# Single swaps in a nanobody designed against a DUF1330 domain-containing protein

The starting design was a 113-residue nanobody (VHH) that lay across helical and strand residues of its target, a DUF1330 domain-containing protein. All structures and all verdicts on binding came from prediction, not measurement.

Target sequence: MENQSPAKGYLIATFTIHDQATFQKYVEAGGHLAAKFNGKVILFDANPKIVEGKSEAIIALMEFATASDAERFYNSPEYTAARQFRISATTSTIILAEGLAQ

Starting design: EVQLVESGGGVVQPGGSLRLSCVASRILSEFNPFAWYRQTPGNQRDWLATILFRRITLYADSVKGRFTVSRDNAKNTVYLQMNSLRPEDTALYYCRDFFEDYWGQGTLVTVSS

Predicted starting complex, target first:
Amino acid sequence: MENQSPAKGYLIATFTIHDQATFQKYVEAGGHLAAKFNGKVILFDANPKIVEGKSEAIIALMEFATASDAERFYNSPEYTAARQFRISATTSTIILAEGLAQ
Amino acid sequence: EVQLVESGGGVVQPGGSLRLSCVASRILSEFNPFAWYRQTPGNQRDWLATILFRRITLYADSVKGRFTVSRDNAKNTVYLQMNSLRPEDTALYYCRDFFEDYWGQGTLVTVSS
Repeated sequence: MENQSPAKGYLIATFTIHDQATFQKYVEAGGHLAAKFNGKVILFDANPKIVEGKSEAIIALMEFATASDAERFYNSPEYTAARQFRISATTSTIILAEGLAQ
Repeated sequence: EVQLVESGGGVVQPGGSLRLSCVASRILSEFNPFAWYRQTPGNQRDWLATILFRRITLYADSVKGRFTVSRDNAKNTVYLQMNSLRPEDTALYYCRDFFEDYWGQGTLVTVSS
């Protein structure tokens, strides 16, 4: 019998900070929210080696217990308010993705 | 539960330097943001500097180039190096942990001639 669990959810971010004071407001408003949705940062690299293609300066990966958790986090009222600071303070790409079945 | 203890405050002349320390009772998580704030009488706490993931530092415009935040995970300590101090830097200085939302007790810095 295999151990079956739901596929994990992921939030993949690349970003460059160009307004530090406004980014600090994002940290204050939203820095604690992912844990409430069973999410955690599993990769953070502020100086990645870009070997092909384009990316922003910082790469982050959040893992959630399920893809639904990642979606609920991103669309929550609390994060919707907090992310306005991030959007204003950065050039960023945010991607929600589902992991392979385990 | 996290406890934060600031130290390193004191009296210094204008142009001088101080290094503040904030010691945490638990091992600092590398993604757990820590920040320094200060408060003058009759005013709200002002944000000064934040350190994320050991490498990302953010600074308020009022302290850029004069203050440097850093961390030493082996000692569970976050530092604020303050250079070129001015009388308007006189304040009670606090550190803050964002994931647990704890504050330290504060350490007093007085800059006077």

Residues were numbered sequentially along each chain, not by an antibody scheme. On the target's helical surface, Gln24 formed hydrogen bonds with binder Trp47 and Thr50, Glu28 with binder Tyr37, and Gln20 with the backbone of binder Tyr59. The binder's Pro33, Leu58, Phe98 and Phe99 rested along the same surface, while its Phe31, Phe53 and Ile56 reached the strands.

Round 1. Binder alanine 35, a CDR1 residue that grazed target Gln24, was changed to asparagine. Predicted binding was weaker, and the starting design remained the running best. Asn35 made only marginal contact with target Gln24 and Glu28, while binder Trp47 lost its hydrogen bond to Gln24 and binder Phe31 left target Val41. The larger polar group may have disturbed its neighbours without adding a useful bond.

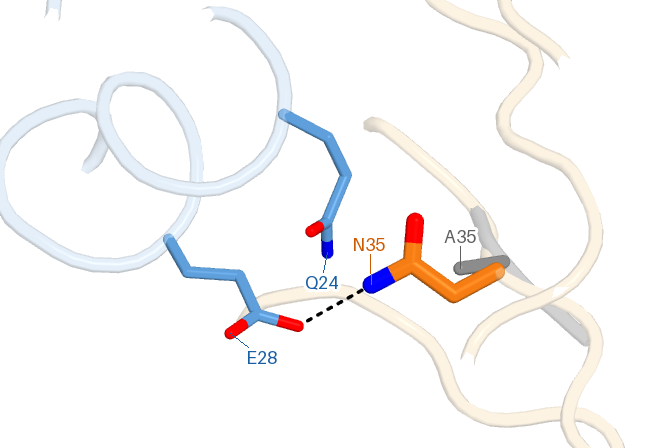
Alanine 35 (old side chain, gray) to asparagine (new, orange), with target Gln24 and Glu28 (blue). Only one of the repeated predictions is pictured each time, with dashes for its possible hydrogen bonds; the text goes by what most predictions agree on, which may be fewer bonds.

Round 2. In CDR3, the swap was phenylalanine 98 to tyrosine, at a ring that lay against target Val27 and Glu28. The variant scored below the running best and was dropped. Tyr98 met the same residues, so the contacts did not explain the result.

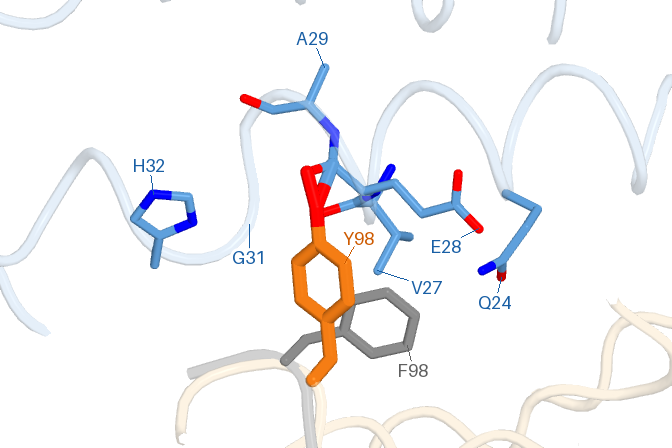
Phenylalanine 98 to tyrosine, with target residues including Val27, Glu28 and His32.

Round 3. Tyrosine 59 in CDR2, whose backbone was hydrogen-bonded to target Gln20, was changed to proline. The modelled interface deteriorated, and tyrosine stayed. The bond disappeared and binder Leu58 came away from target Phe23 and Gln24, although binder Leu52, Phe98 and Phe99 gained contacts. Proline lacks an amide hydrogen and constrains the backbone, either of which could have cost the bond.

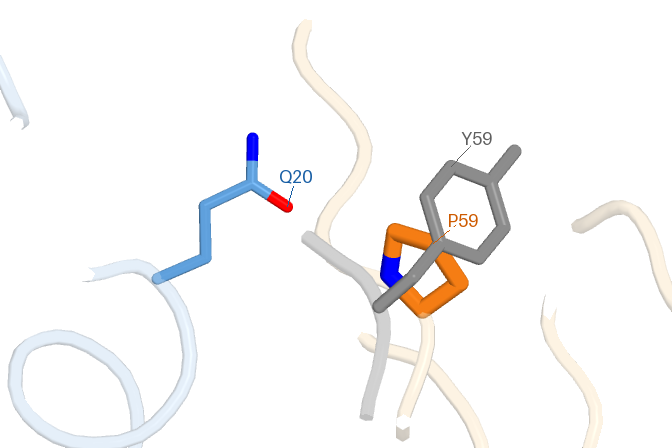
Tyrosine 59 to proline, beside target Gln20.

Round 4. Threonine 50 to asparagine replaced a CDR2 hydrogen-bond partner of target Gln24. Computed binding went down sharply, and the swap was discarded. The variant could not be placed reliably on the target, leaving its contacts unknown. Possibly an amide could not reproduce the geometry of threonine's short, hydroxyl-bearing side chain.

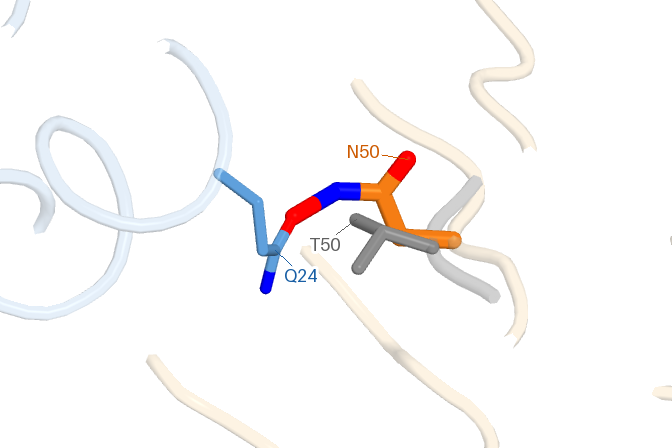
Threonine 50 to asparagine, with target Gln24.

Round 5. Isoleucine 56 in CDR2, which sat against target Phe44, Ala46 and Ile58, was changed to tyrosine. Predicted binding was stronger, and this design became the running best. Tyr56 kept those partners and also reached target Ile17. The longer aromatic side chain probably covered this hydrophobic patch more fully, outweighing the contacts lost between binder Phe31 and target Val41 and between binder Leu58 and target Gln24.

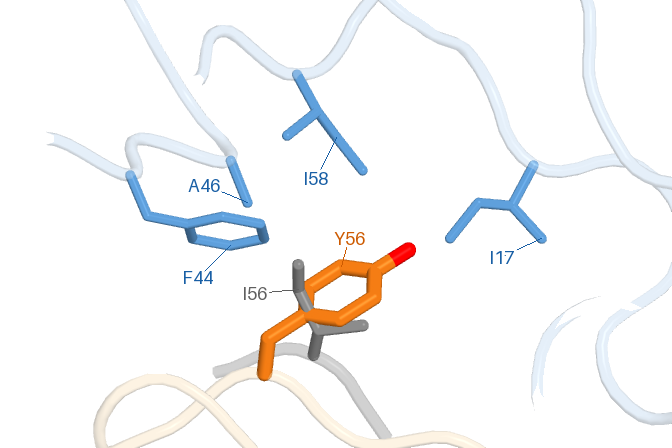
Isoleucine 56 to tyrosine, among target Ile17, Phe44, Ala46 and Ile58.

Round 6. Phenylalanine 53 in CDR2, now touching target Val41 and Phe44, was changed to histidine. Computed binding was essentially unchanged, so the running best stood. His53 held only Phe44, but binder Phe31 settled against target Val41 and Phe44, and binder Leu52 against target Phe23. These gains may have offset the more polar ring.

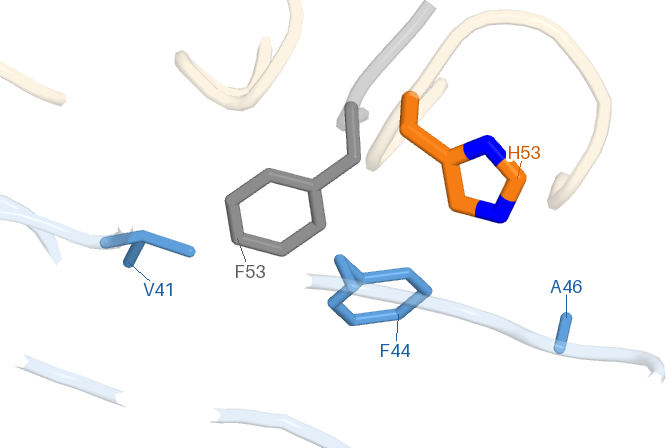
Phenylalanine 53 to histidine, with target Val41, Phe44 and Ala46.

Round 7. The same ring over target Val41 and Phe44 was replaced in the swap of phenylalanine 53 to methionine. This design scored about level with the running best and was not adopted. Met53 preserved both contacts, and binder Arg54 gained one with target Phe44. A long, flexible nonpolar chain could apparently stand in for the ring.

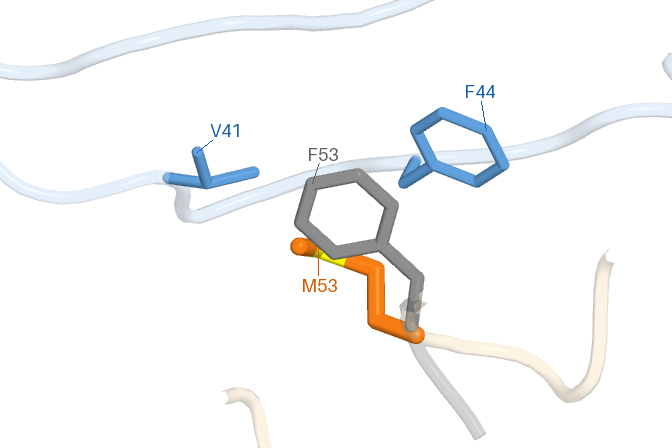
Phenylalanine 53 to methionine, with target Val41 and Phe44.

Round 8. Binder leucine 58, a CDR2 residue resting on target Gln20 and Phe23, was changed to lysine. Predicted binding was far weaker, and leucine was retained. No trustworthy bound arrangement emerged from which to read contacts. One plausible cause was the cost of burying a charge beside the target's nonpolar Phe23 ring.

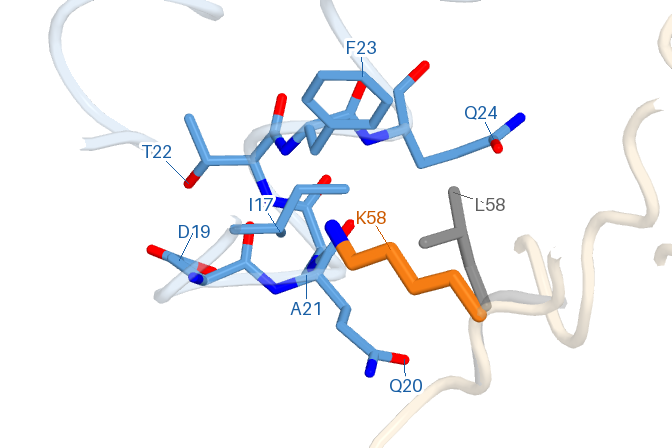
Leucine 58 to lysine, superimposed on the earlier design's pose, with target residues including Gln20, Phe23 and Gln24.

Round 9. Threonine 50, hydrogen-bonded from CDR2 to target Gln24, was changed to glutamine. The modelled interface deteriorated severely, so threonine remained. Gln50 still bonded to target Gln24 and also pressed against it, but binder Trp47 lost its own bond to that residue. Together with round 4, this suggested that the site had little room for a larger amide side chain.

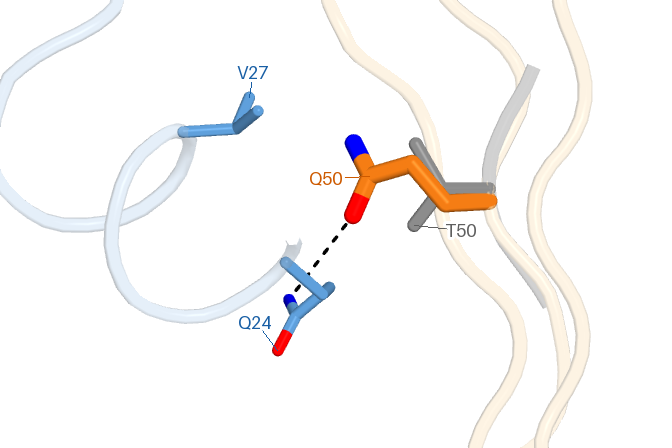
Threonine 50 to glutamine, with target Gln24 and Val27.

Round 10. Phenylalanine 99 to histidine altered a CDR3 ring that lay over target Gly31. Computed binding held roughly steady, and the swap was not carried forward. His99 only brushed target His32 and Ala35, which suggested that the Gly31 contact contributed little in this design.

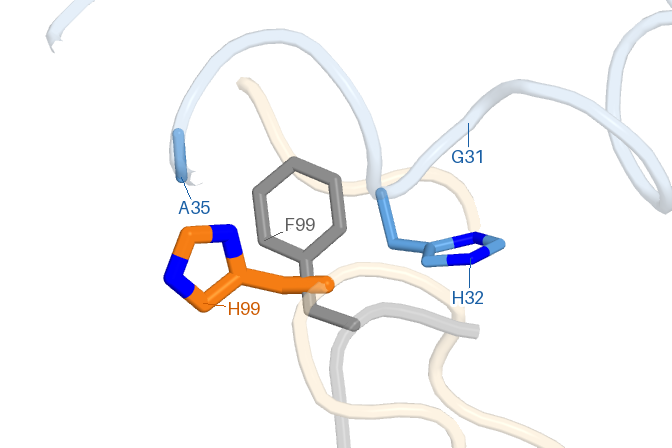
Phenylalanine 99 to histidine, with target Gly31, His32 and Ala35.

Round 11. Tyrosine 56, which spanned target Ile17, Phe44, Ala46 and Ile58 from CDR2, was changed to asparagine. The result scored below the running best, and tyrosine was kept. Asn56 still met Phe44 and Ala46 but fell short of both target isoleucines. As in round 5, the patch appeared to favor a large side chain with a broad nonpolar surface.

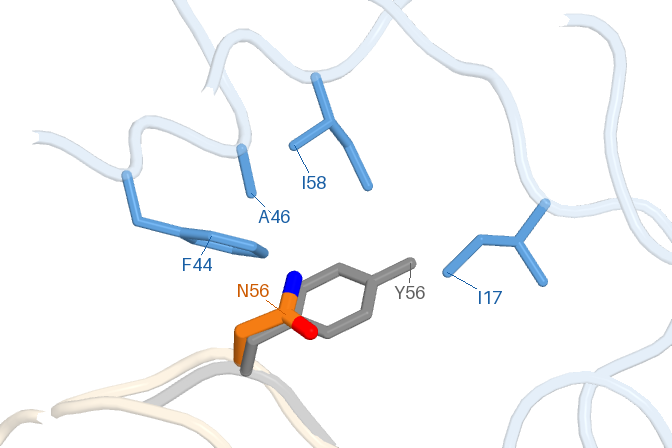
Tyrosine 56 to asparagine, among target Ile17, Phe44, Ala46 and Ile58.

Round 12. In CDR1, proline 33, which leaned on target Val27, was changed to threonine. Computed binding went up, giving a new running best with both Thr33 and Tyr56. Thr33 made only faint contact with Val27, and binder Trp47 lost its hydrogen bond to target Gln24, so the contacts did not account for the gain. Relief of proline's backbone constraint was one possibility.

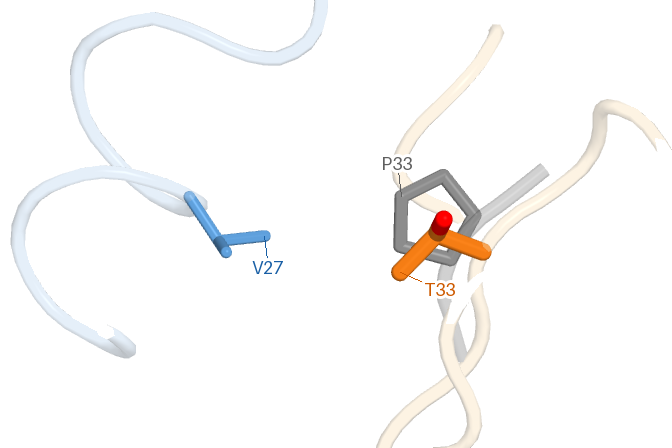
Proline 33 to threonine, beside target Val27.

Round 13. Tyrosine 59 to asparagine changed the CDR2 residue whose backbone bonded to target Gln20. Predicted binding was about the same, leaving the running best in place. Asn59 kept the bond, and binder Leu58 regained contact with target Gln24. Set beside the proline result, this implied that the backbone mattered more here than the side chain.

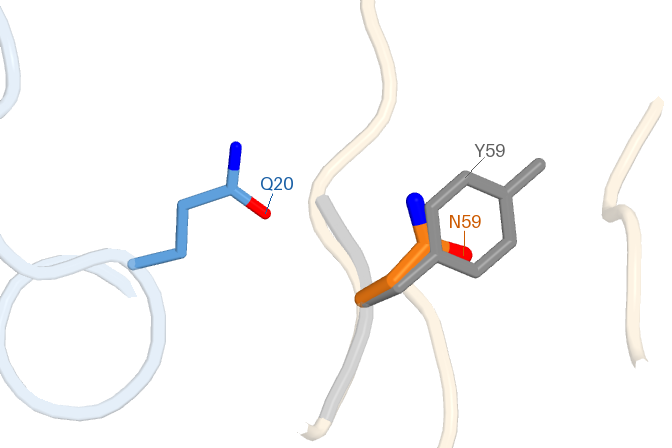
Tyrosine 59 to asparagine, beside target Gln20.

Round 14. Leucine 52 in CDR2, in light contact with target Phe23, Val27 and Phe44, was changed to histidine. The variant scored far below the running best and was set aside. His52 sat more firmly against Val27, but it probably placed polar ring nitrogens in nonpolar surroundings with no hydrogen-bond partner.

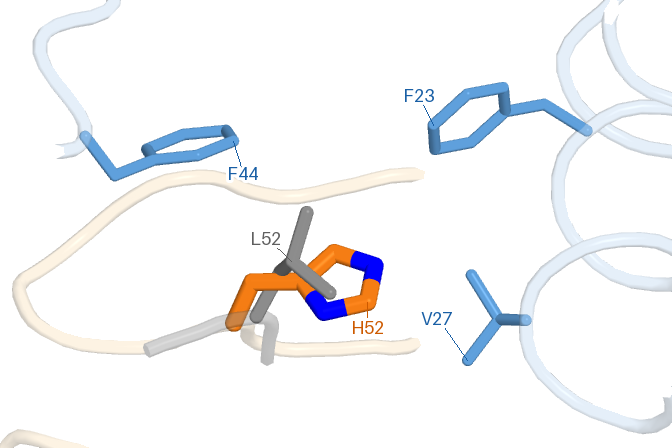
Leucine 52 to histidine, among target Phe23, Val27 and Phe44.

Round 15. Phenylalanine 53, still covering target Val41 and Phe44 from CDR2, was changed to leucine. Computed binding went down, and phenylalanine stayed. Leu53 touched Phe44 alone, although binder Trp47 recovered its bond to target Gln24. Losing Val41 may have mattered because nothing replaced that contact: methionine had kept it, and binder Phe31 had supplied it in the histidine variant. Those swaps preceded Thr33, however, so the comparison was imperfect.

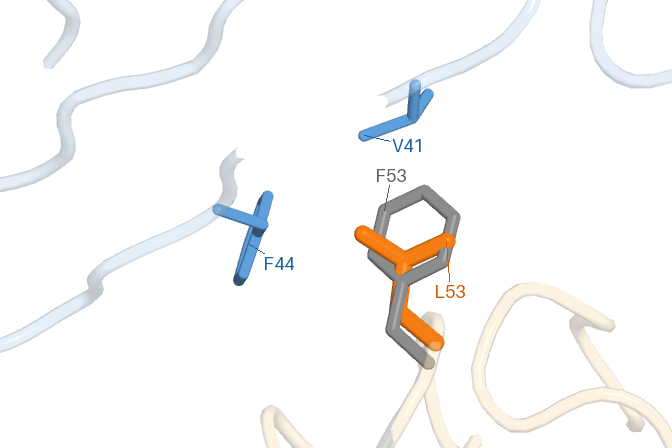
Phenylalanine 53 to leucine, with target Val41 and Phe44.

Round 16. Phenylalanine 98 to leucine replaced a CDR3 residue that lay on target Val27 and Glu28 and by now had a backbone hydrogen bond to target His32. The modelled interface improved, and the variant became the running best. Leu98 merely skimmed target Gln24, Val27 and Glu28, but binder Phe99 settled onto target Val27 and Gly31. Binder Trp47 regained its bond to target Gln24, while binder Tyr37 lost one to that residue. The smaller side chain may have let its neighbours fit the helix better.

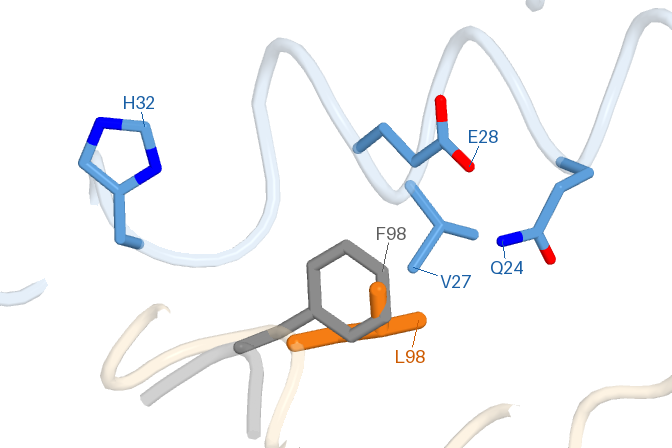
Phenylalanine 98 to leucine, with target Gln24, Val27, Glu28 and His32.

Round 17. Leucine 98, loosely touching target Gln24, Val27 and Glu28 from CDR3, was changed to tyrosine. Predicted binding was weaker, so leucine was kept. Tyr98 formed hydrogen bonds to target Gln24 and Glu28, lay against Glu28 and bonded through its backbone to target His32, yet binder Phe99 lost target Val27 and Gly31. With tyrosine also faring worse in round 2, the bulky ring and its hydroxyl probably cost more than any new bonds returned.

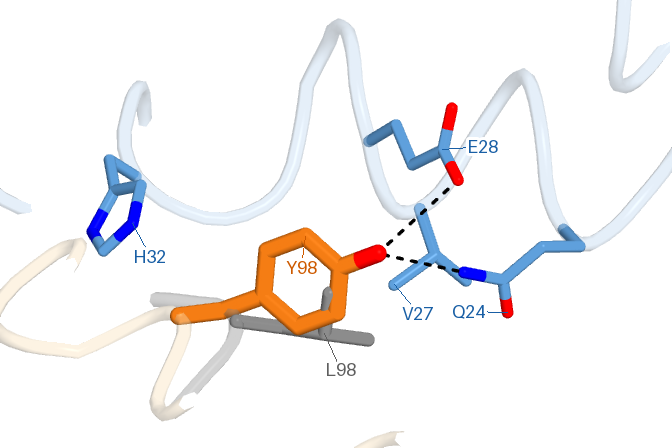
Leucine 98 to tyrosine, with target Gln24, Val27, Glu28 and His32.

The best design overall was that of round 16, which combined isoleucine 56 to tyrosine, proline 33 to threonine and phenylalanine 98 to leucine. Its predicted binding was far stronger than that of the starting design, and its interface was modelled with confidence.

Final design: EVQLVESGGGVVQPGGSLRLSCVASRILSEFNTFAWYRQTPGNQRDWLATILFRRYTLYADSVKGRFTVSRDNAKNTVYLQMNSLRPEDTALYYCRDLFEDYWGQGTLVTVSS

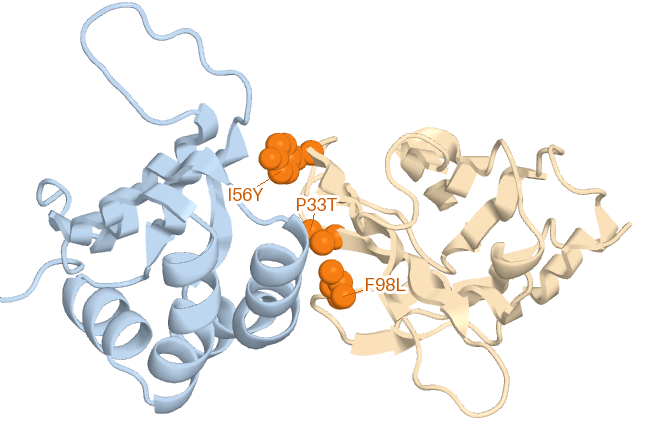
The whole final complex, with the target in pale blue, the binder in pale orange and the side chains that differ from the start as orange spheres.

Against this target, the predictions favored a binder whose CDR2 covered the hydrophobic surface running from the strands to the helix. That meant a large aromatic side chain at binder position 56 for target Ile17, Phe44, Ala46 and Ile58, and leucines at binder positions 52 and 58 near target Val27 and Phe23. Binder position 53 accepted phenylalanine, methionine or histidine. The polar anchors were binder Thr50 and framework Trp47 on target Gln24, the binder's framework Tyr37 on target Glu28, and the backbone of binder residue 59 on target Gln20, although neither framework residue was varied. Elsewhere on the binder, threonine was preferred to proline at 33 and leucine to either aromatic tried at 98, with Phe99 lying on the helix.

The predictions most strongly disfavored amide side chains at binder position 50, histidine at 52 and lysine at 58. They also went against asparagine at 35 or 56, leucine at 53, proline at 59 and tyrosine at 98, even when that tyrosine added hydrogen bonds.